Q: The target is an MmcQ/YjbR family DNA-binding protein from Candidatus Saccharibacteria: MSESEVRQLIAGYDGVVLDDRSTPELAIYSIKGQVMAVVHPGSQPVSIGLRCDPNLGELLRRQYESVSLESGLNKKRFINILLVGQLSDEEIKSQIRHAYEETNRLLTAGS

The starting nanobody, numbered sequentially along its chain, is: DVQLVESGGGLVQPGGSLRLSCAASESMSPFSIMAWYRQGPGEQRELVAVILGPQTKIYADSVKGRFTISRDNAKNMVYLLMSNLRPEDTAVYYCNRINRDPWGQGTQVTVSS

Folding the sequences together gives this model.
């Protein structure tokens, strides 16, 4: 998937906005102020950070060299994925959906 | 709400095999992540197998090479094929959409030593 395709997919989820904290080097997508995803424009290869269940994230990082900790965010809650790495487009779409669901779960669980 | 019903557990000898089934009450997105968890006596529930998208399968180190997760979206089913079972695999097994309420009742797997 291209950077623009990933950004369109993320922004297509209900309630997701490009966050005001974004910079030209870091596109931040959030739901009601909670960060869901980040896109690293200009990284080589292009990478994204996604909110992820900590146990799932640990398994993904063990399985895939192209999945790592997201250094700019809470390392227990986010993974980094290279877009032209070991994950297929379908797997990346599944992780984006998971990020959306996890972010909403935190919003409904937190007061 | 998607209801998840686990079945197929039982008593087996070490080295034996079982196939667990998880029936979902309705169709889910092909991009839904599905997983098997297990909980041994006095232990916390642990994630043991994950299926990402249609075909990608990920396993905890303790079960890698012995367990296989699969799904049949047409039947709204997820499976866990367990082979070369060990006493340490004794647990209640649950399927889930990654730590999401509600949880099913699970299915008991007992591997006799």
């Amino acid at each position: 998937m291209s950077e623009s395709e990933v950004r369109q997919l993320i922004a297509g989820y209900d309630g997701v906005v490009l966050d005001d904290r974004s910079t030209p080097e870091l596109a931040i997508y959030s739901i009601k102020g909670q960060v869901m995803a980040v896109v690293h424009p200009g990284s080589q290869p292009v990478s994204i950070g996604l909110r992820c269940d900590p146990n799932l994230g640990e398994l993904l990082r063990r399985q895939y060299e192209s999945v790592s900790l997201e250094s700019g965010l809470n390392k227990k809650r986010f993974i980094n994925i290279l877009l032209v790495g070991q994950l297929s487009d379908e797997e990346i779409k599944s992780q984006i959906r998971h990020a959306y669901e996890e972010t909403n779960r935190l919003l409904t669980a937190g007061s | 709400d998607v209801q998840l019903v686990e079945s197929g557990g039982g008593l087996v000898q070490p080295g034996g095999s079982l196939r667990l089934s998880c029936a979902a009450s309705e169709s889910m997105s092909p991009f839904s992540i599905m997983a098997w968890y297990r909980q041994g006596p006095g232990e916390q529930r642990e994630l043991v197998a994950v299926i990402l998208g249609p075909q990608t399968k990920i396993y905890a180190d303790s079960v890698k090479g012995r367990f296989t997760i699969s799904r049949d979206n047409a039947k709204n089913m997820v499976y866990l094929l367990m082979s070369n079972l060990r006493p340490e695999d004794t647990a209640v097994y649950y399927c889930n959409r990654i730590n999401r309420d509600p949880w099913g009742q699970g299915t008991q797997v007992t591997v006799s030593s």

A: The structures and binding effects that follow may be plausible, but all are computed rather than measured.

Q: The first trial is p.Phe31Leu in the nanobody's CDR1. Phe31 lies against the target's Glu90, Lys93 and Ser94, with a backbone hydrogen bond to Ser94. What happens?

A: It ranks higher and becomes the template for further changes. Leu31 keeps the Lys93 and Ser94 contacts but leaves Glu90, while the binder's Leu52 gains target Gln95. A smaller side chain may let the loops settle better.

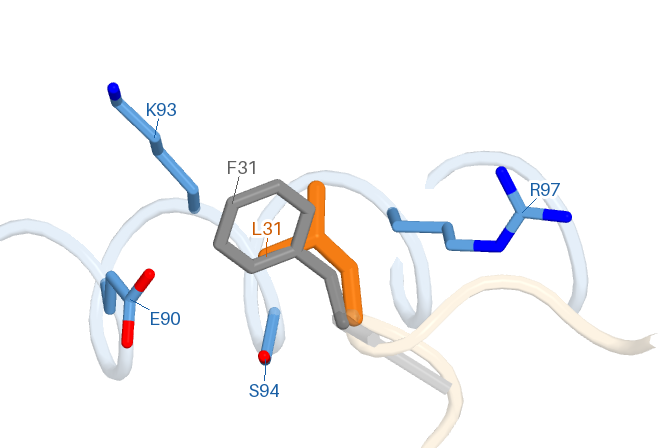
The p.Phe31Leu change near Glu90, Lys93, Ser94 and Arg97, with the old side chain gray, the new one orange and target residues blue. Here and below, any dashes link polar atoms that lie close in one sampled model; only those that persist from model to model count as bonds in the text.

Q: Next come p.Ser32Asp in CDR1 and p.Ile58Leu in CDR2. Ser32 grazes target Arg97, and Ile58 rests on target Leu59 and Leu60.

A: The pair comes out ahead in the prediction, and both are kept. Asp32 forms a salt bridge with Arg97, despite the like charge of target Glu101 nearby, and Leu58 also reaches Gln63. Either could explain the gain.

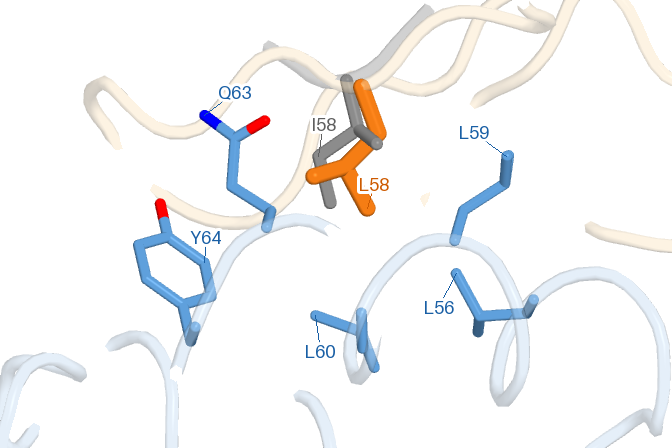
The p.Ile58Leu change beside target Leu59, Leu60 and Gln63.

Q: What about p.Ser29Ile, p.Leu52Ile and p.Ile98Leu, one in each CDR? On the target, Ser29 brushes Arg97, Leu52 meets Glu91, and Ile98 covers Asp53, Leu56 and His98.

A: This ranks far lower. Ile29 finds no lasting partner, Ile52 makes only faint contacts, and Leu98 loses His98. Leucine and isoleucine branch differently, so the swaps probably spoil a close fit.

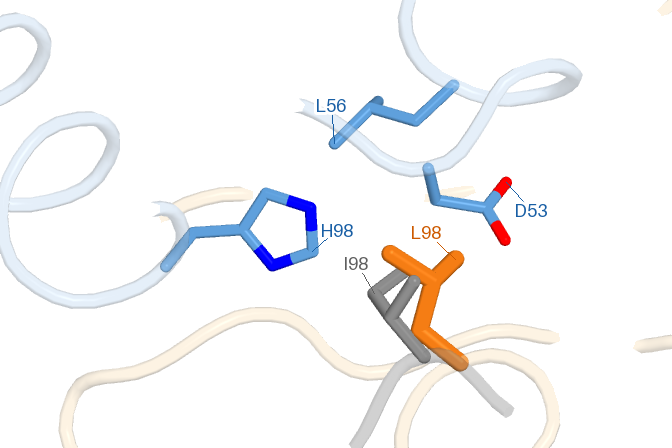
The p.Ile98Leu change among target Asp53, Leu56 and His98.

Q: And p.Leu31Phe with p.Pro54Leu in CDR2? Leu31 touches target Lys93 and Ser94, and Pro54 touches target Glu91.

A: Binding is predicted to be weaker. Phe31 regains Glu90, but Leu54 lets go of the target. The returning ring may contribute, as the first trial suggests.

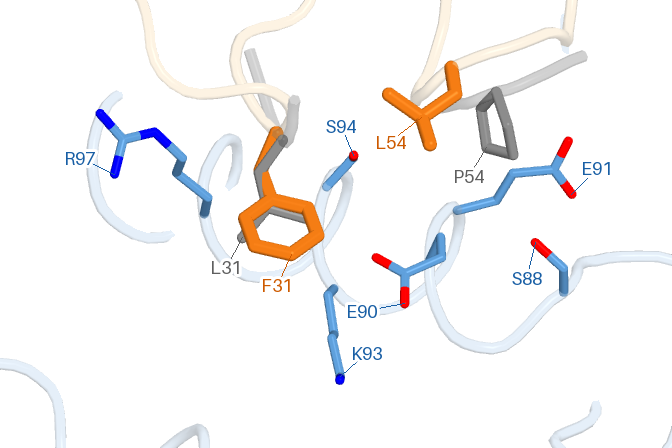
The p.Leu31Phe and p.Pro54Leu changes near target Glu90, Glu91, Lys93 and Ser94.

Q: Val50 in CDR2 sits against target Leu56. How does p.Val50Leu fare?

A: It falls behind in the prediction. Leu50 still meets Leu56, but the binder's Ile33 no longer does, which suggests that the extra bulk crowds this hydrophobic spot.

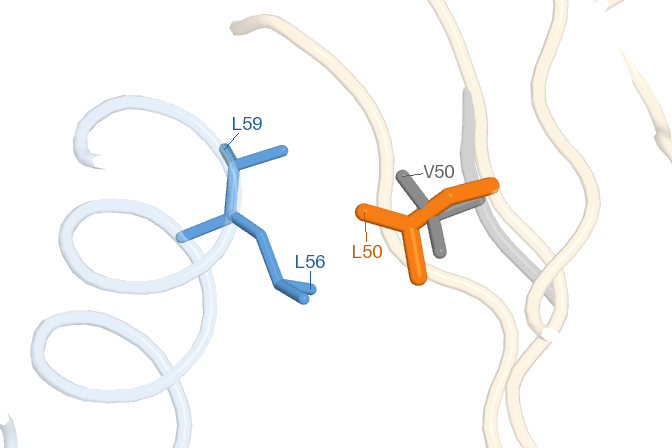
The p.Val50Leu change beside target Leu56 and Leu59.

Q: Now take p.Pro54Arg and p.Lys57Arg in CDR2, where Pro54 contacts target Glu91 and Lys57 skims target Gln63.

A: The ranking hardly moves, so the template stays. Arg54 gains a salt bridge and backbone hydrogen bond to Glu90, and Arg57 a backbone hydrogen bond to Gln63. Such bonds may only repay the cost of displacing water.

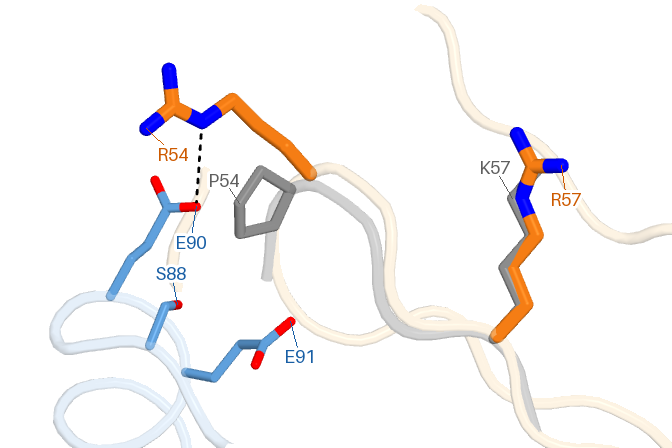
The p.Pro54Arg and p.Lys57Arg changes, with target Ser88, Glu90 and Glu91.

Q: Another trial combines p.Leu31Ile and p.Ile33Val in CDR1 with p.Tyr59Trp in CDR2. On the target, Leu31 meets Lys93 and Ser94, Ile33 spans Leu56, Ser94 and His98, and Tyr59 brushes Leu59.

A: By the model, it is much less likely to bind. Ile31 adds Arg97 and Trp59 bonds to Gln63 through the backbone, but Val33 only grazes its neighbors. The shorter side chain may leave a gap.

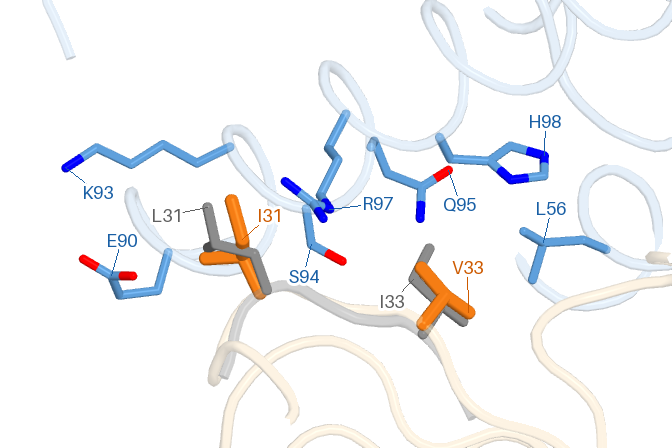
The p.Leu31Ile and p.Ile33Val changes near target Leu56, Lys93, Ser94 and His98.

Q: What of p.Pro54Asn and p.Lys57Arg with p.Arg100Gly in CDR3? Pro54 touches target Glu91, Lys57 skims target Gln63, and Arg100 forms a salt bridge with target Glu101.

A: They rank far lower. Asn54 just reaches Glu90, while Arg57 and Gly100 hold nothing. Losing the salt bridge is a likely cause, even though the binder's Asn99 gains a hydrogen bond to Glu102.

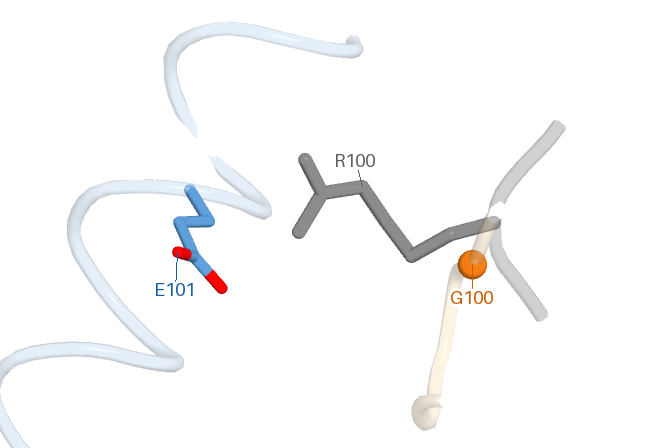
The p.Arg100Gly change opposite target Glu101.

Q: Consider p.Leu31Arg and p.Asp32Asn. Leu31 lies along target Lys93 and Ser94, and Asp32 pairs with target Arg97.

A: The prediction puts this behind the template. Arg31 bridges to Glu90 but sits near the positive Lys93. Neutral Asn32 trades the Arg97 salt bridge for a hydrogen bond to Glu101, probably a poor exchange.

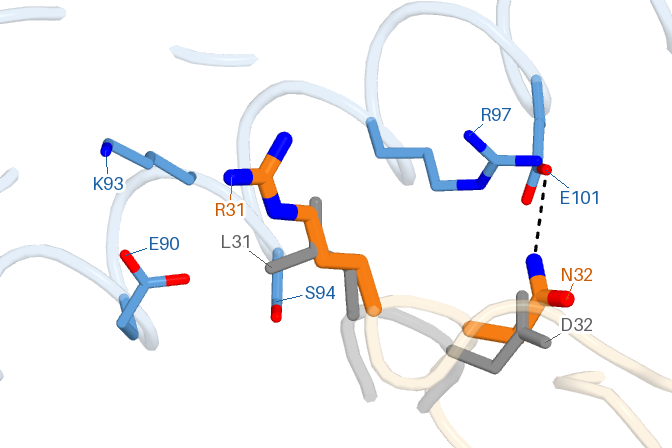
The p.Leu31Arg and p.Asp32Asn changes near target Glu90, Lys93, Arg97 and Glu101.

Q: And p.Pro30Arg in CDR1, with p.Asp32Gly and p.Tyr59Arg? Pro30 grazes target Ser94, Asp32 pairs with target Arg97, and Tyr59 brushes target Leu59.

A: Predicted binding is much weaker. Arg30 makes a backbone hydrogen bond to Arg97 and Arg59 stays marginal, while Gly32 and the binder's Leu31 lose hold. Removing the acid may unsettle CDR1.

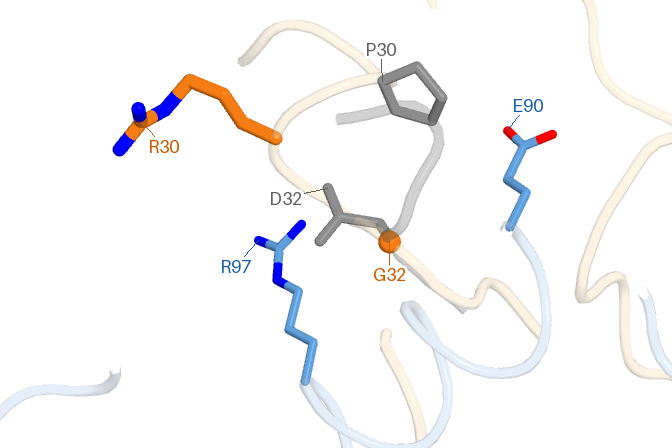
The p.Asp32Gly and p.Pro30Arg changes, with target Glu90 and Arg97.

Q: Then there is p.Pro30Ile, with p.Gln55Arg and p.Thr56Ile in CDR2. Pro30 and Gln55 lightly touch target Ser94 and Glu91, respectively, and Thr56 hydrogen-bonds to target Tyr64 and Glu91.

A: Predicted to bind more tightly, this becomes the template. Ile30 only brushes target Arg97, but Arg55 forms a salt bridge with Glu91 and bonds to Gln86's backbone, and Ile56 nestles against Tyr64 and Glu91. The binder's Arg97 and Arg100, both in CDR3, gain salt bridges to Glu101 and Glu102, though its Leu31 loses contact. Better charge pairing may explain the gain, but no change is isolated.

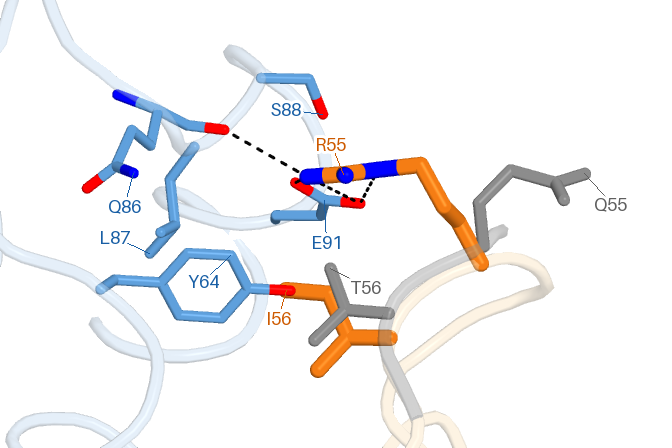
The p.Thr56Ile and p.Gln55Arg changes near target Tyr64, Gln86 and Glu91.

Q: How about p.Asp32Thr and p.Leu58Ile? Asp32 now bonds to target Ser94 as well as Arg97, and Leu58 covers target Leu59, Leu60 and Gln63.

A: That comes out far behind in the prediction. Thr32 keeps just a faint touch on Arg97, Ile58 loses Gln63, and both new CDR3 salt bridges vanish. The missing charge and the altered branching could each matter.

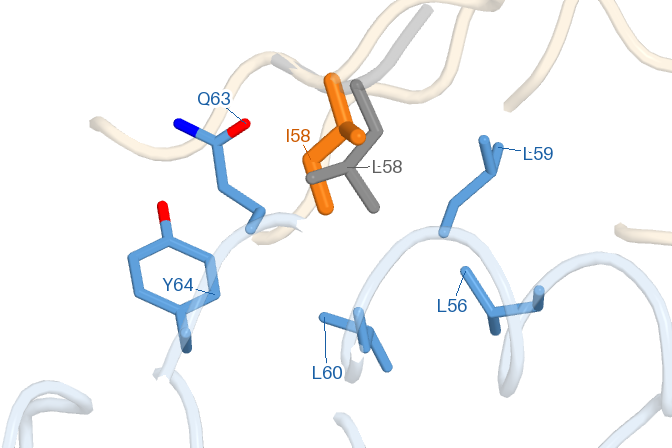
The p.Leu58Ile change beside target Leu59, Leu60 and Gln63.

Q: Next are p.Ile56Tyr and p.Leu58Trp. Ile56 rests on target Tyr64 and Glu91, and Leu58 on target Leu59, Leu60 and Gln63.

A: They rank far lower. The model cannot place this nanobody reliably, so its contacts are unknown. The rings may be too bulky.

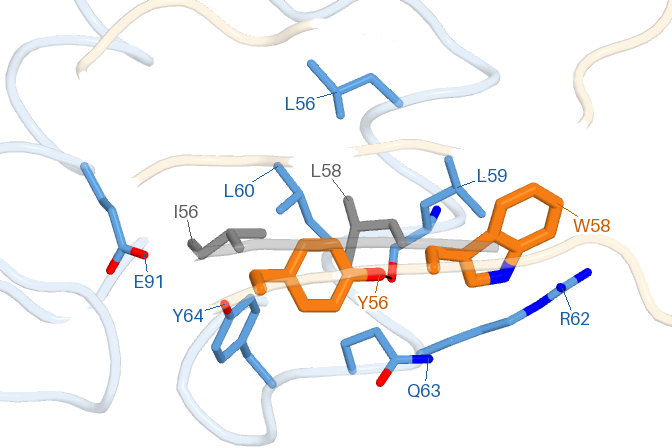
The p.Ile56Tyr and p.Leu58Trp changes near target Leu59, Leu60, Gln63 and Tyr64.

Q: What about p.Ile30Gln and p.Arg97Lys? Ile30 brushes the target's Arg97, while the binder's own Arg97 pairs with target Glu101.

A: The prediction is about level, and neither is kept. Gln30 grazes Ser94, and Lys97 retains the salt bridge, though close to the target's positive Arg97. Either basic side chain seems to serve.

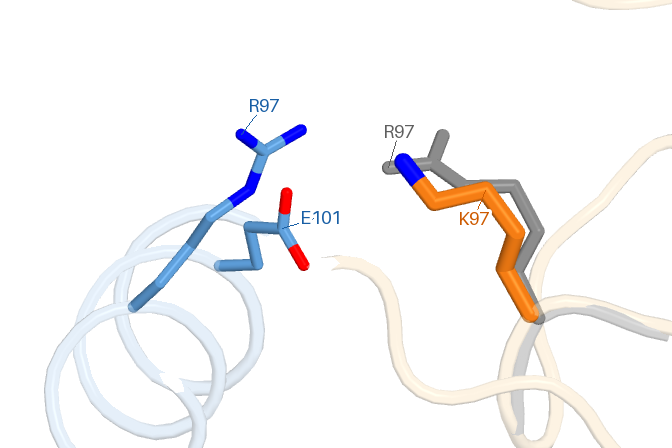
The binder's p.Arg97Lys change beside target Arg97 and Glu101.

Q: Suppose p.Val50Trp joins p.Ile56Thr. Val50 touches target Leu56, and Ile56 touches target Tyr64 and Glu91.

A: The model finds binding far less likely and gives no dependable arrangement. Earlier templates accommodated Thr56, and even leucine ranked lower at 50, so tryptophan's size is the likelier cause.

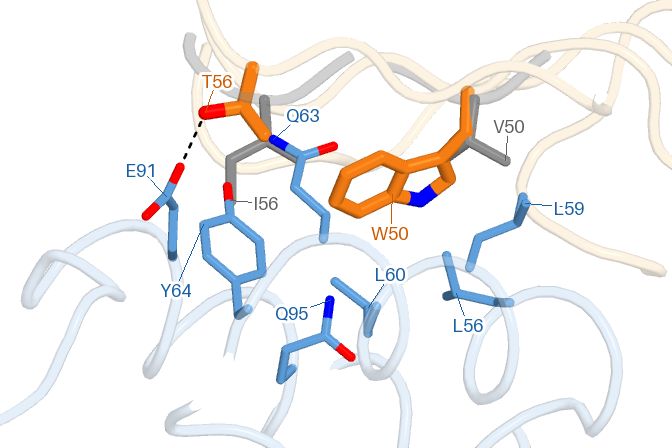
The p.Ile56Thr and p.Val50Trp changes near target Leu56, Tyr64 and Glu91.

Q: And p.Asp32Asn, p.Leu52Asn and p.Lys57Leu? On the target, Asp32 holds Ser94 and Arg97, Leu52 lies against Glu91, Ser94 and Gln95, and Lys57 has a backbone hydrogen bond to Gln63.

A: This ranks far lower, again without a trustworthy placement. Giving up both a salt bridge and a nonpolar contact plausibly costs too much.

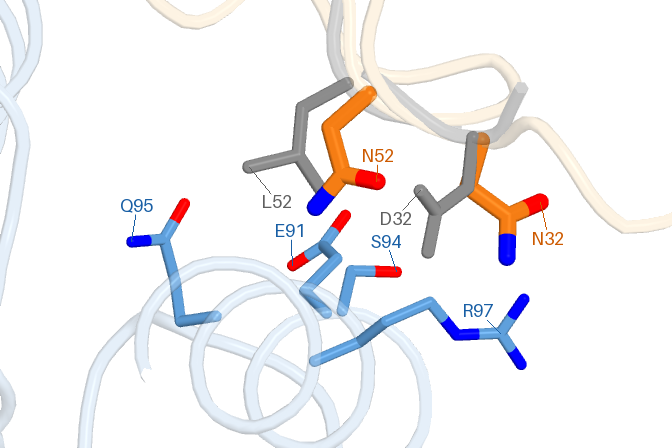
The p.Leu52Asn and p.Asp32Asn changes, laid onto the template's pose, near target Glu91, Ser94, Gln95 and Arg97.

Q: Which design is best overall?

A: The one carrying p.Pro30Ile, p.Phe31Leu, p.Ser32Asp, p.Gln55Arg, p.Thr56Ile and p.Ile58Leu ranks far above the start, with a confidently predicted interface: DVQLVESGGGLVQPGGSLRLSCAASESMSILDIMAWYRQGPGEQRELVAVILGPRIKLYADSVKGRFTISRDNAKNMVYLLMSNLRPEDTAVYYCNRINRDPWGQGTQVTVSS

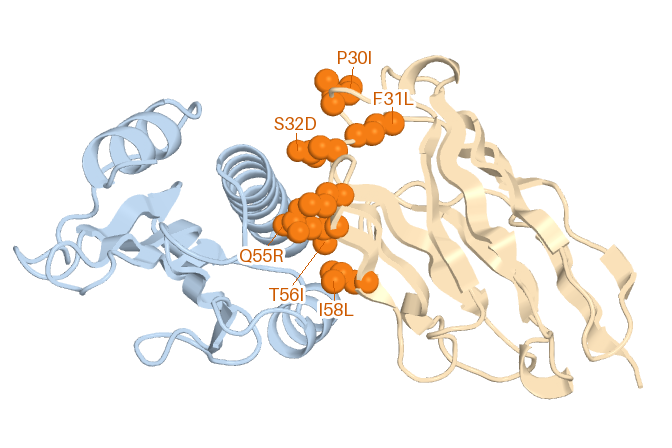
The final complex, with the target pale blue, the binder pale orange and side chains that differ from the start as orange spheres.

Q: What does this target want from a binder?

A: The predictions favor medium-sized nonpolar side chains on its helices. The binder's Leu47, Val50 and Leu58 cover the patch around target Leu56, Leu59 and Leu60, Ile56 meets Tyr64, and Ile33, Leu52 and Ile98 line the stretch from Glu91 to His98.

Around these, they favor complementary charges: acids at binder positions 32 and 61 for target Arg97 and Arg62, and bases at 55, 97 and 100 for target Glu91, Glu101 and Glu102.

They disfavor extra bulk at binder position 50, large rings at 31, 56 and 58, shortening Ile33, swapping leucine and isoleucine at 52, 58 and 98, and removing the charge at 32 or 100. Only the changes at 31 and 50 were tried alone, so the other preferences are less certain.